# Designing a Minibinder for a Folate Enzyme: A Walk Around the Interface

The target is 5-formyltetrahydrofolate cyclo-ligase from a Planctomycetota bacterium, an enzyme that uses ATP to return a stored form of folate to the active pool. The sequence shown may be one domain of it.

Target sequence: MEKAQAREEIARRLAELSAEQRRAASERIRRLVADLPEFQRARTVLLFLSIADEVDTLPIIADALAAGKTVAVPKVDRRRRAMDAVVLRDLSSDLAPGVFGILEPHGSEVIEPAAIDFVLVPARGFDRAGNRLGRGGGYYDRYMASPGFHAIRCGVAFAAQVLDAIPHGLHDLPVHLLVTEEGATRFAS

The site combines several surfaces. Four arginines in a row, R78 to R81, form a strongly positive patch, with K3 and R7 adding more positive charge. G136, G137 and G138 offer backbone but no side chains. A helix contributes Y139, D141, R142 and A145, a loop from S146 to F149 follows it, and H171 sits close by.

The binder is a 67-residue minibinder with three helices.

Starting design: GKKLEDMTKKELMKAWKELNADMNEKFPEFFAENPEIDPDSDAVIDTPLSHKYMDQAYEFKRLYDGK

In silico complex, binder last:
């Protein structure tokens, strides 16, 4: 199965989910992430800001803030064509609408990759070995190749986004953990 | 110049940042092959340039992390 075919299959499966199924699954995933020992002990976390077709990550961000963790969110630095981990302290005041109304951080305080203990990794899908099918661009793979980066890599996805196997390249770094509404899976690293 | 393996952590980080600045200047279309790419999304672009970049990235990381 080629990457384009995998993306199409995942898109087809996602289209079958109702808004209520997505909301219920996202809440279940939130609770499972909150219960991960890896998340609980992490002091500094990098958590992406989800778009409409993804697991809703805002409640996970809220949980991390309420627990007193240092929370960073990704922001593209267009000059460097790279992703930065930018500190987020308050969901209501530190986010602004970006392109097409997608929220992004407006602050400039950057956390070095080496300081991050736990990262949520976005993807279009995952397989049963922890491989990721991203959207292209490789921002997370390049970020996670940074000197000193050592964070636990956790994927979140609806069960519909999990395939038996997906094509992956030499440099496609798998996740350590995958959480769906069906449960949490730990992969041999 | 000085071999990467002989650099300190500080020298390696400086060299890594210089490599990224040079790549951004010389290859402005480095990430342009997938114009619909969500910046919060992730995949390695399957081109010779991106594979060369990732090989270099992991060499820097290996040396830095081993200091």
């Amino acid at each position: 199965m080629e990457k384009a075919q995998a993306r199409e299959e995942i898109a087809r499966r996602l289209a079958e989910l109702s808004a209520e199924q997505r909301r219920a699954a996202s809440e279940r995933i939130r609770r499972l992430v909150a219960d991960l020992p890896e998340f609980q002990r992490a002091r500094t976390v990098l958590l992406f800001l989800s778009i409409a077709d993804e697991v809703d990550t805002l409640p996970i961000i809220a949980d991390a803030l309420a627990a007193g963790k240092t929370v960073a969110v990704p922001k593209v630095d267009r000059r460097r064509r790279a992703m930065d981990a930018v500190v987020l302290r308050d969901l209501s005041s530190d986010l602004a609408p970006g392109v097409f109304g997608i929220l992004e951080p407006h602050g400039s305080e950057v956390i070095e990759p080496a300081a991050i203990d736990f990262v949520l990794v976005p993807a279009r899908g995952f397989d049963r070995a922890g491989n990721r099918l991203g959207r292209g661009g490789g921002y997370y793979d390049r970020y996670m190749a940074s000197p000193g980066f050592h964070a636990i890599r956790c994927g979140v996805a609806f069960a519909a986004q999990v395939l038996d196997a997906i094509p992956h390249g030499l440099h496609d770094l798998p996740v350590h953990l995958l959480v769906t509404e069906e449960g949490a899976t730990r992969f041999a690293s | 110049g000085k071999k990467l393996e002989d650099m300190t952590k500080k020298e390696l980080m400086k060299a890594w940042k210089e490599l990224n600045a040079d790549m951004n200047e010389k290859f402005p279309e480095f990430f342009a092959e997938n114009p619909e790419i969500d910046p919060d999304s992730d995949a390695v672009i399957d081109t010779p340039l991106s594979h060369k970049y990732m090989d270099q990235a992991y060499e820097f990381k290996r040396l830095y992390d081993g200091k």

Helix 1 reaches P147 through M13 and W16, and the arginines through N24 and F31. Helix 2 sets I45 against G137. Helix 3 runs from H171 to the S146–F149 loop. Structures and binding verdicts alike come from computed predictions, not laboratory measurements. Each mutant is compared with the best design so far; one that improves on it takes its place, and any other is dropped.

## Helix 3 and the S146–F149 loop

The first mutant is P39V/K61F. P39, in a binder loop, has no steady contact with the target. K61, on helix 3, lies against A145, S146 and P147, and its side chain hydrogen-bonds to the backbone of F149. Under P39V/K61F, predicted affinity for the target goes down. The model finds no placement it trusts, so no new contacts can be read. One likely factor is that phenylalanine cannot replace lysine's hydrogen bond.

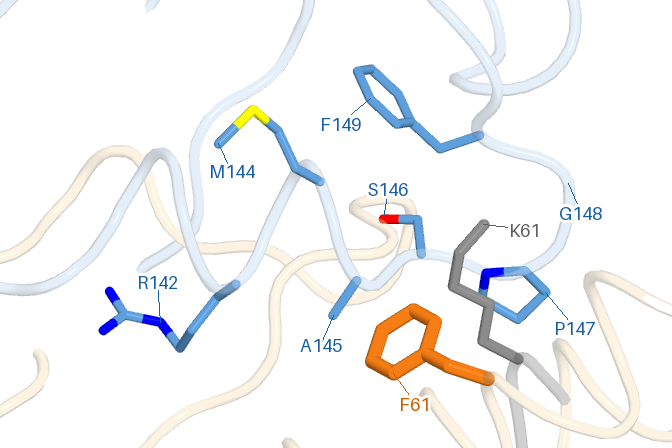
K61F near the target's A145, S146, P147 and F149, with the old side chain gray, the new one orange and the target's residues blue. The close-ups each come from a single predicted structure, whose polar contacts are dashed; the text goes by what most predictions agree on, which may be fewer bonds.

Y64E/D65L changes two neighbors near the end of helix 3. Y64 rests on P147 and G148, while D65's side chain hydrogen-bonds to the backbone of G148. Binding by the Y64E/D65L mutant is predicted to trail that of the best design so far. Its pose is also unsettled. The pair probably costs both an aromatic surface and a polar contact, since leucine has no hydrogen-bonding group in its side chain.

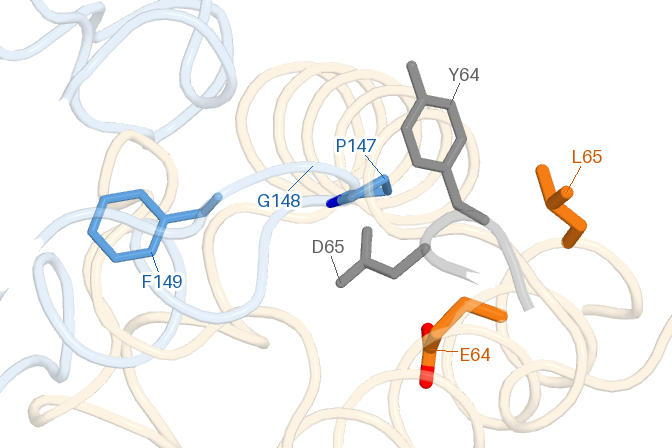
Y64E and D65L beside the target's P147, G148 and F149, laid onto the earlier design's pose.

S41D/K61R returns to K61 with a gentler substitution, keeping the positive charge. S41, in the loop before helix 2, only grazes the target's R135 and G136. Note: S41D/K61R is expected to weaken the complex with the target. With no reliable pose, the cause stays open, though arginine is bulkier than lysine and may not suit the same spot.

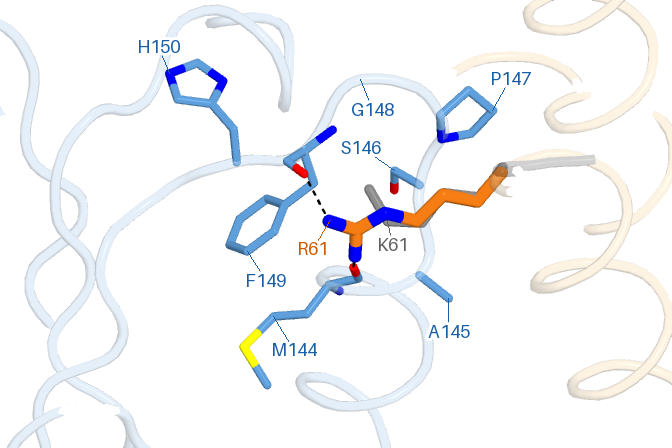
K61R near the target's A145, S146, P147 and F149.

P28E/Y64P pairs a position on helix 1 with Y64. P28 makes only slight contact with the target's R81; Y64 is the tyrosine on P147 and G148. The P28E/Y64P mutant's affinity probably sinks below that of the best design so far. The model cannot place this binder with confidence either. Proline tends to disrupt helices, and here it also removes an aromatic ring, so Y64P is a plausible contributor.

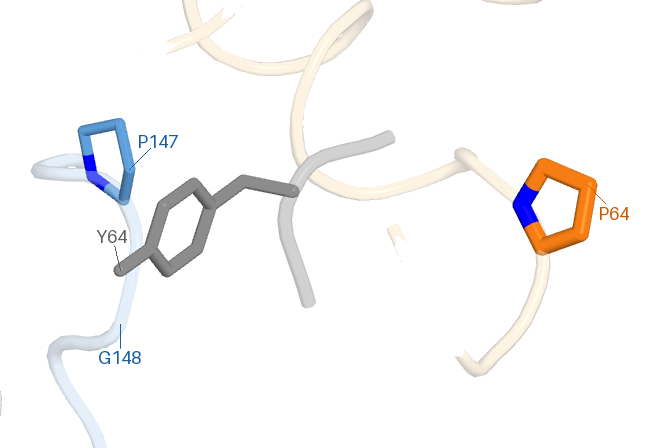
Y64P beside the target's P147 and G148, laid onto the earlier design's pose.

## Facing R142 and H171

In F30Y/D55N, both substitutions are small. F30, on helix 1, brushes the target's R142, and D55, on helix 3, hydrogen-bonds to H171. Under F30Y/D55N, affinity for the target is predicted to go down. No dependable contacts emerge for either new residue. Asparagine can still hydrogen-bond but lacks aspartate's negative charge, which may matter beside H171.

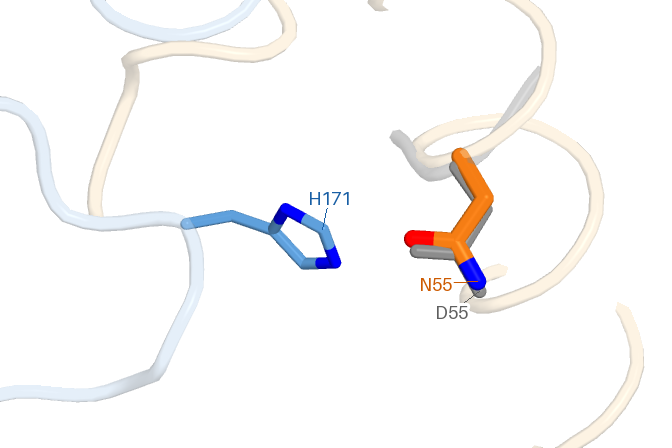
D55N beside the target's H171, laid onto the earlier design's pose.

F31T/P39F swaps an aromatic residue for a small polar one on helix 1 and does nearly the reverse in the loop. F31 covers parts of the target's R81 and R142; P39 still has no steady contact. Binding by the F31T/P39F mutant is predicted to fall short of the best design so far. The placement is uncertain, but threonine offers far less surface to the two arginines.

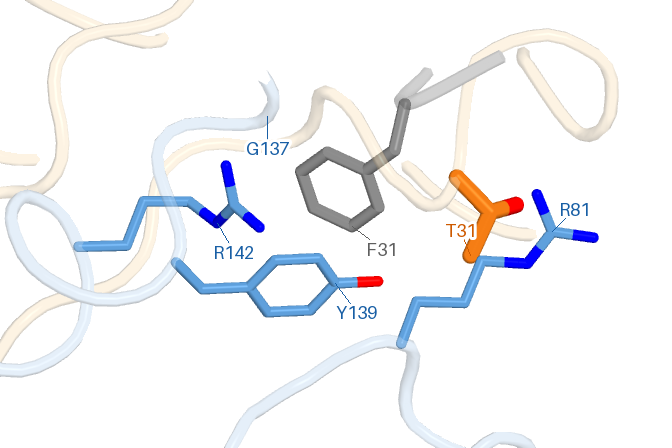
F31T near the target's R81, G137, Y139 and R142, laid onto the earlier design's pose.

V44K/Y58W touches helices 2 and 3. V44 sits at the edge of contact with the target's K3, and Y58 lies against A145. Note: V44K/Y58W is expected to weaken the complex with the target. The new contacts are unresolved. A lysine near K3 would set two positive charges close together, which is a likely penalty.

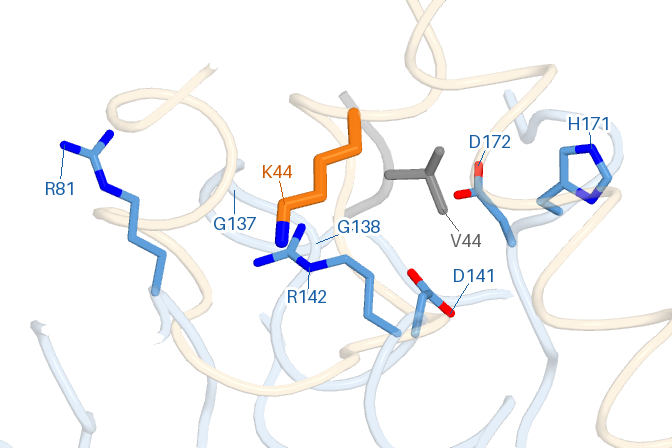
V44K near the target's R81, G137, G138 and R142, laid onto the earlier design's pose.

D42N/K61Q neutralizes two charged residues. D42, at the start of helix 2, lightly meets the target's R135 and G136, while K61 holds its place against the S146–F149 loop. The D42N/K61Q mutant's affinity probably drops below that of the best design so far. Again the pose is not trustworthy. Losing charge at both positions may be part of the reason, but the pair does not show which one matters more.

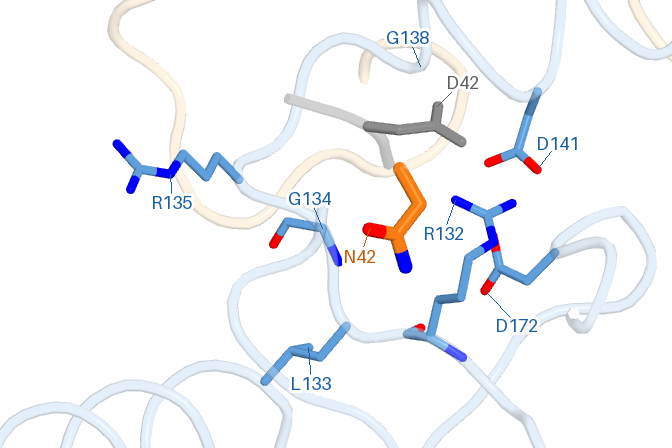
D42N near the target's R135, G138 and D141, laid onto the earlier design's pose.

## Helix 2 by the glycines, helix 3 by the target's helix

A43N/M54S brings in two polar residues. A43, on helix 2, makes light contact with R135, G136 and G137. M54, on helix 3, nestles against D141, R142 and H171. Under A43N/M54S, predicted affinity for the target goes down. The model commits to no new contacts. Serine is much smaller than methionine, so M54S probably gives up packing surface.

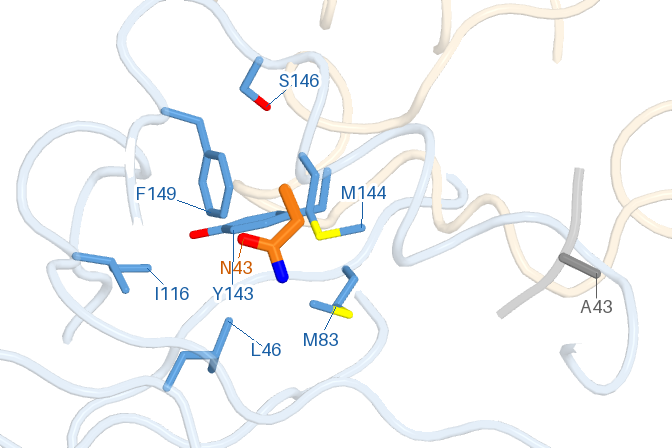
A43N with the target's M83, Y143, M144 and F149, laid onto the earlier design's pose.

Y53T/D55L alters two helix 3 residues that meet different parts of the target: Y53 lies on R142, and D55 hydrogen-bonds to H171. Binding by the Y53T/D55L mutant is predicted to be worse than that of the best design so far. Its interface cannot be read reliably. Leucine's side chain cannot hydrogen-bond to H171, and threonine lacks tyrosine's ring, so both changes could hurt.

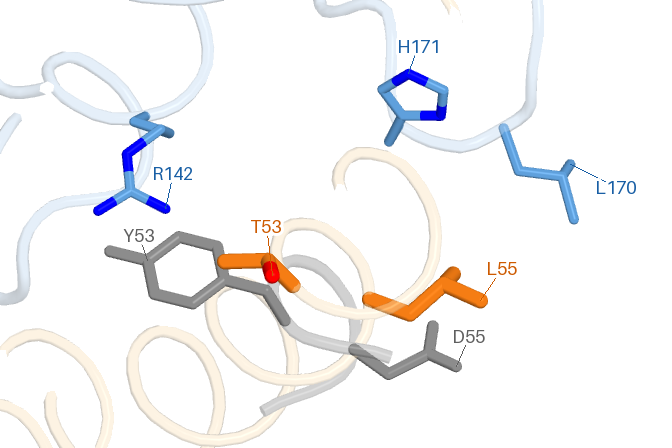
Y53T and D55L near the target's R142, L170 and H171.

F30Y/A43Y combines the earlier F30 substitution with a large residue at A43. F30 skims R142, and A43 sits lightly by R135 and the glycines. Note: F30Y/A43Y is expected to weaken the complex with the target. No firm pose results. Tyrosine is far bulkier than alanine and may crowd the space beside G136 and G137.

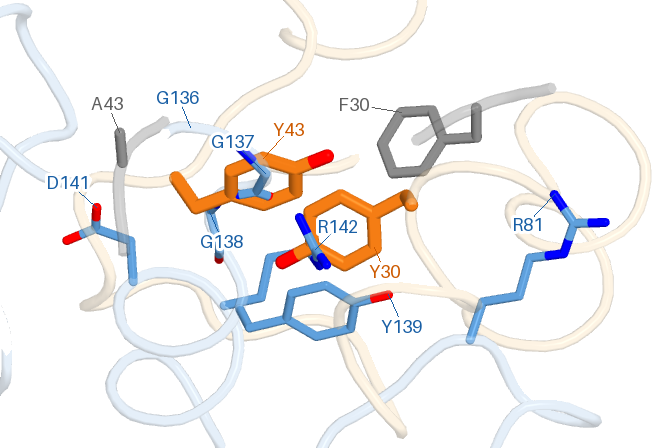
F30Y and A43Y near the target's R81, G136, G137 and R142, laid onto the earlier design's pose.

S41V/D65V makes two polar positions greasy. S41 has only slight contact with R135 and G136; D65 hydrogen-bonds to the backbone of G148. The S41V/D65V mutant's affinity probably falls below that of the best design so far. Where the new side chains settle is unclear. Valine's side chain cannot supply D65's hydrogen bond, a plausible part of the loss.

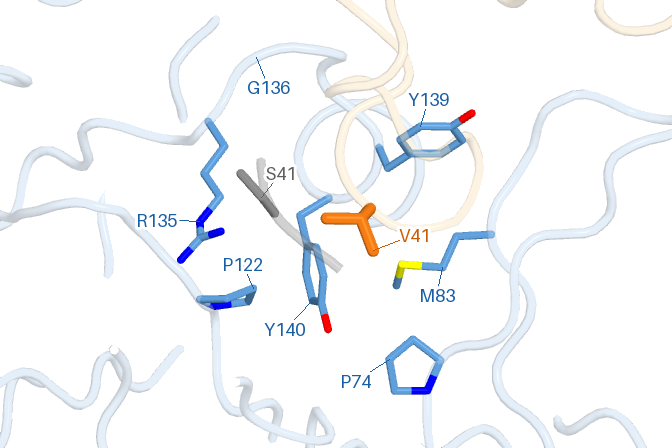
S41V near the target's R135, G136, Y139 and Y140, laid onto the earlier design's pose.

## Helix 1, the arginine patch and the loop after it

In N24Q/P39L, N24 is the residue to watch. On helix 1, it hydrogen-bonds to the backbone of R79 and to R81, and lies against R80 and R81. P39 has no steady contact. Under N24Q/P39L, affinity for the target is predicted to go down. The pose is too uncertain to interpret. Glutamine keeps the same polar group on a longer chain, so chemistry alone does not explain the result.

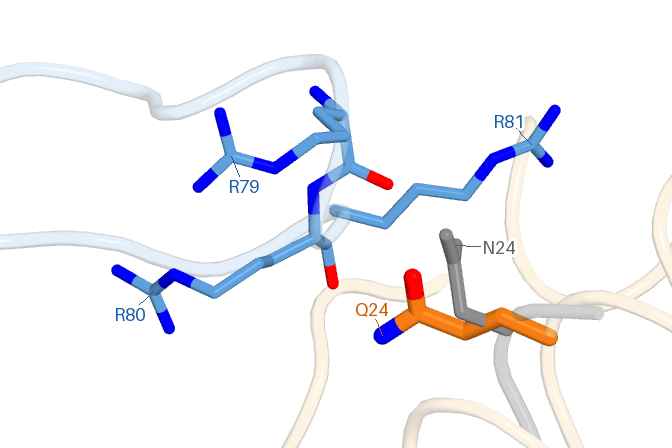
N24Q beside the target's R79, R80 and R81, laid onto the earlier design's pose.

P28N/I37V concerns two residues with little direct role: P28 just reaches R81, and I37, in the loop after helix 1, has no steady contact. Binding by the P28N/I37V mutant is predicted to surpass that of the best design so far by a wide margin, so both substitutions are carried forward. Neither new residue holds the target steadily. Instead the whole pose shifts: F27 now lies on R81, and D40 forms a salt bridge with R78 and a backbone-to-backbone hydrogen bond with G137, while F31 lets go of R142. The new D40 salt bridge suits the positive patch, but the contacts do not show how the two substitutions bring about the shift.

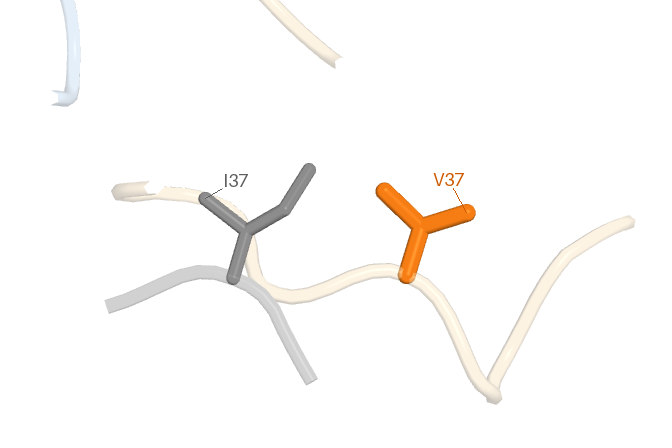
I37V, with the old binder laid onto the new pose and no target residue close enough to be drawn.

## Helix 3 at A145, helix 1 at P147

Q56I/Y58K builds on that design. Q56, on helix 3, has no steady contact, while Y58 now touches both A145 and H171. Note: Q56I/Y58K is expected to weaken the complex with the target greatly. No credible placement remains. Lysine removes the aromatic ring from this spot, a likely contributor, although Q56I cannot be cleared.

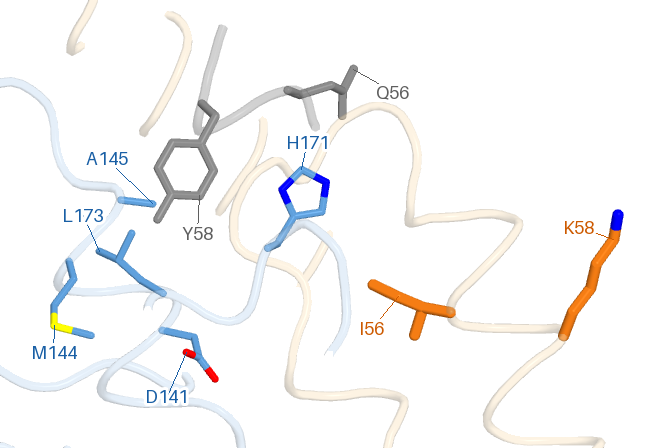
Q56I and Y58K near the target's D141, A145, H171 and L173, laid onto the earlier design's pose.

M13E/D46Q changes both ends of the binder's reach. M13, on helix 1, rests on P147; D46, on helix 2, now forms a salt bridge with K3. The M13E/D46Q mutant's affinity probably sinks far below that of the best design so far. E13 has no steady contact, and Q46 retains only a slight touch on K3. W16 loses S146 and D42 loses K3, though D40 gains a hydrogen bond to Y139. Glutamate is a poor match for nonpolar P147, and glutamine cannot form the salt bridge.

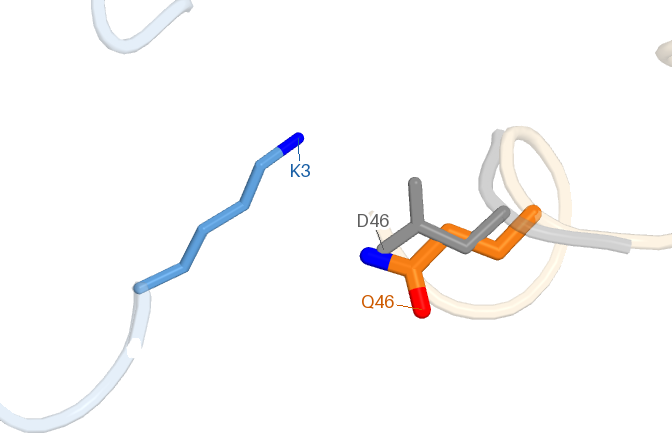
D46Q beside the target's K3.

## Helix 1 from P147 to the arginines, with helix 2 alongside

W16F/I45L trades two nonpolar residues for similar ones. W16 sits on S146 and P147, and I45 on G137. Under W16F/I45L, predicted affinity for the target goes up, and both substitutions are kept. F16 holds the same two residues with a smaller ring, while L45 moves to G138. The salt bridge between D46 and K3 disappears, so the listed contacts do not readily explain the gain.

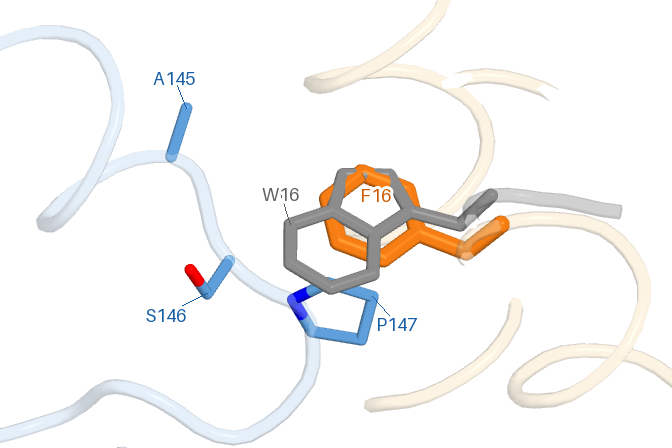
W16F near the target's A145, S146 and P147.

N24E/N28A works along the arginine side of helix 1. N24 now hydrogen-bonds to the backbone of R79 and lies against R80; N28 barely meets R79. Binding by the N24E/N28A mutant is predicted to surpass that of the best design so far, and both substitutions stay. E24 lies along R79 and R80 and forms a salt bridge with R79, while A28 has no steady contact. A negative charge suits this positive patch, so N24E is the likelier contributor, though the pair was not separated.

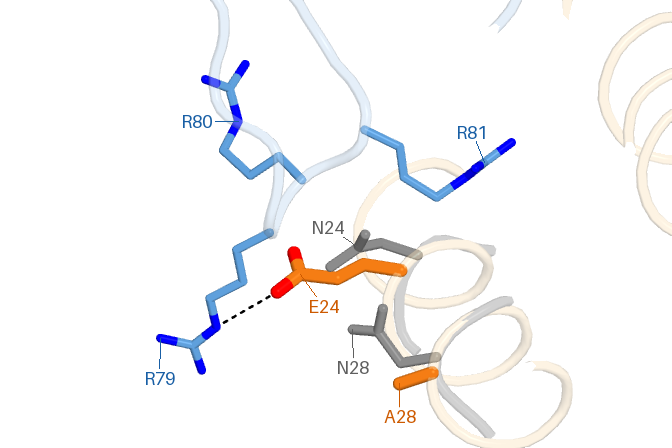
N24E and N28A near the target's R79, R80 and R81.

That mutant is the overall best, and is predicted to bind far better than the starting design. It carries W16F, N24E, P28A, I37V and I45L.

Final design: GKKLEDMTKKELMKAFKELNADMEEKFAEFFAENPEVDPDSDAVLDTPLSHKYMDQAYEFKRLYDGK

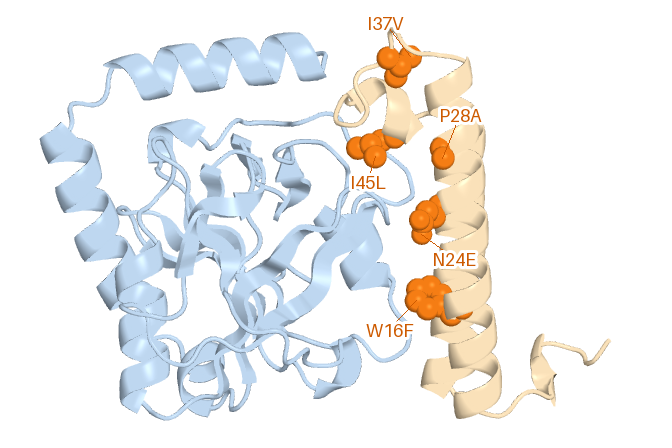
The whole final complex, with the target pale blue, the binder pale orange and the side chains that differ from the start shown as orange spheres.

## What this target wants from a binder

The predictions favor negative charge facing the target's basic surface. In the final model, E24 pairs with R79, D40 with R78 and D42 with R7. Position 24 is selective: glutamate appears in a winning pair, glutamine in a losing one. The salt bridge from D46 to K3 seems dispensable, since it vanished in a mutant that improved.

Near P147, they favor nonpolar side chains on helix 1: methionine at 13 and an aromatic residue at 16, where phenylalanine serves at least as well as tryptophan in the pair tested. F27 and F31 cover R81. Leucine at 45 works well beside G137 and G138, and bulk at 43 looks risky.

Helix 3 looks best left alone. Y53, M54 and Y58 supply surface for R142, H171 and A145, while D55 hydrogen-bonds to H171. K61, Y64 and D65 hold the S146–F149 loop. Phenylalanine, arginine and glutamine at 61 all appeared in weaker mutants, as did every replacement tried at 64 and 65. Each came with a second substitution, so these are strong hints, not proof.

Positions without direct contact still deserve attention. P28N/I37V came with a large predicted gain and a shifted pose, while all three replacements of P39 fell in losing pairs. The predictions favor keeping P39, adding acidic groups by the arginines, and avoiding extra positive charge near K3.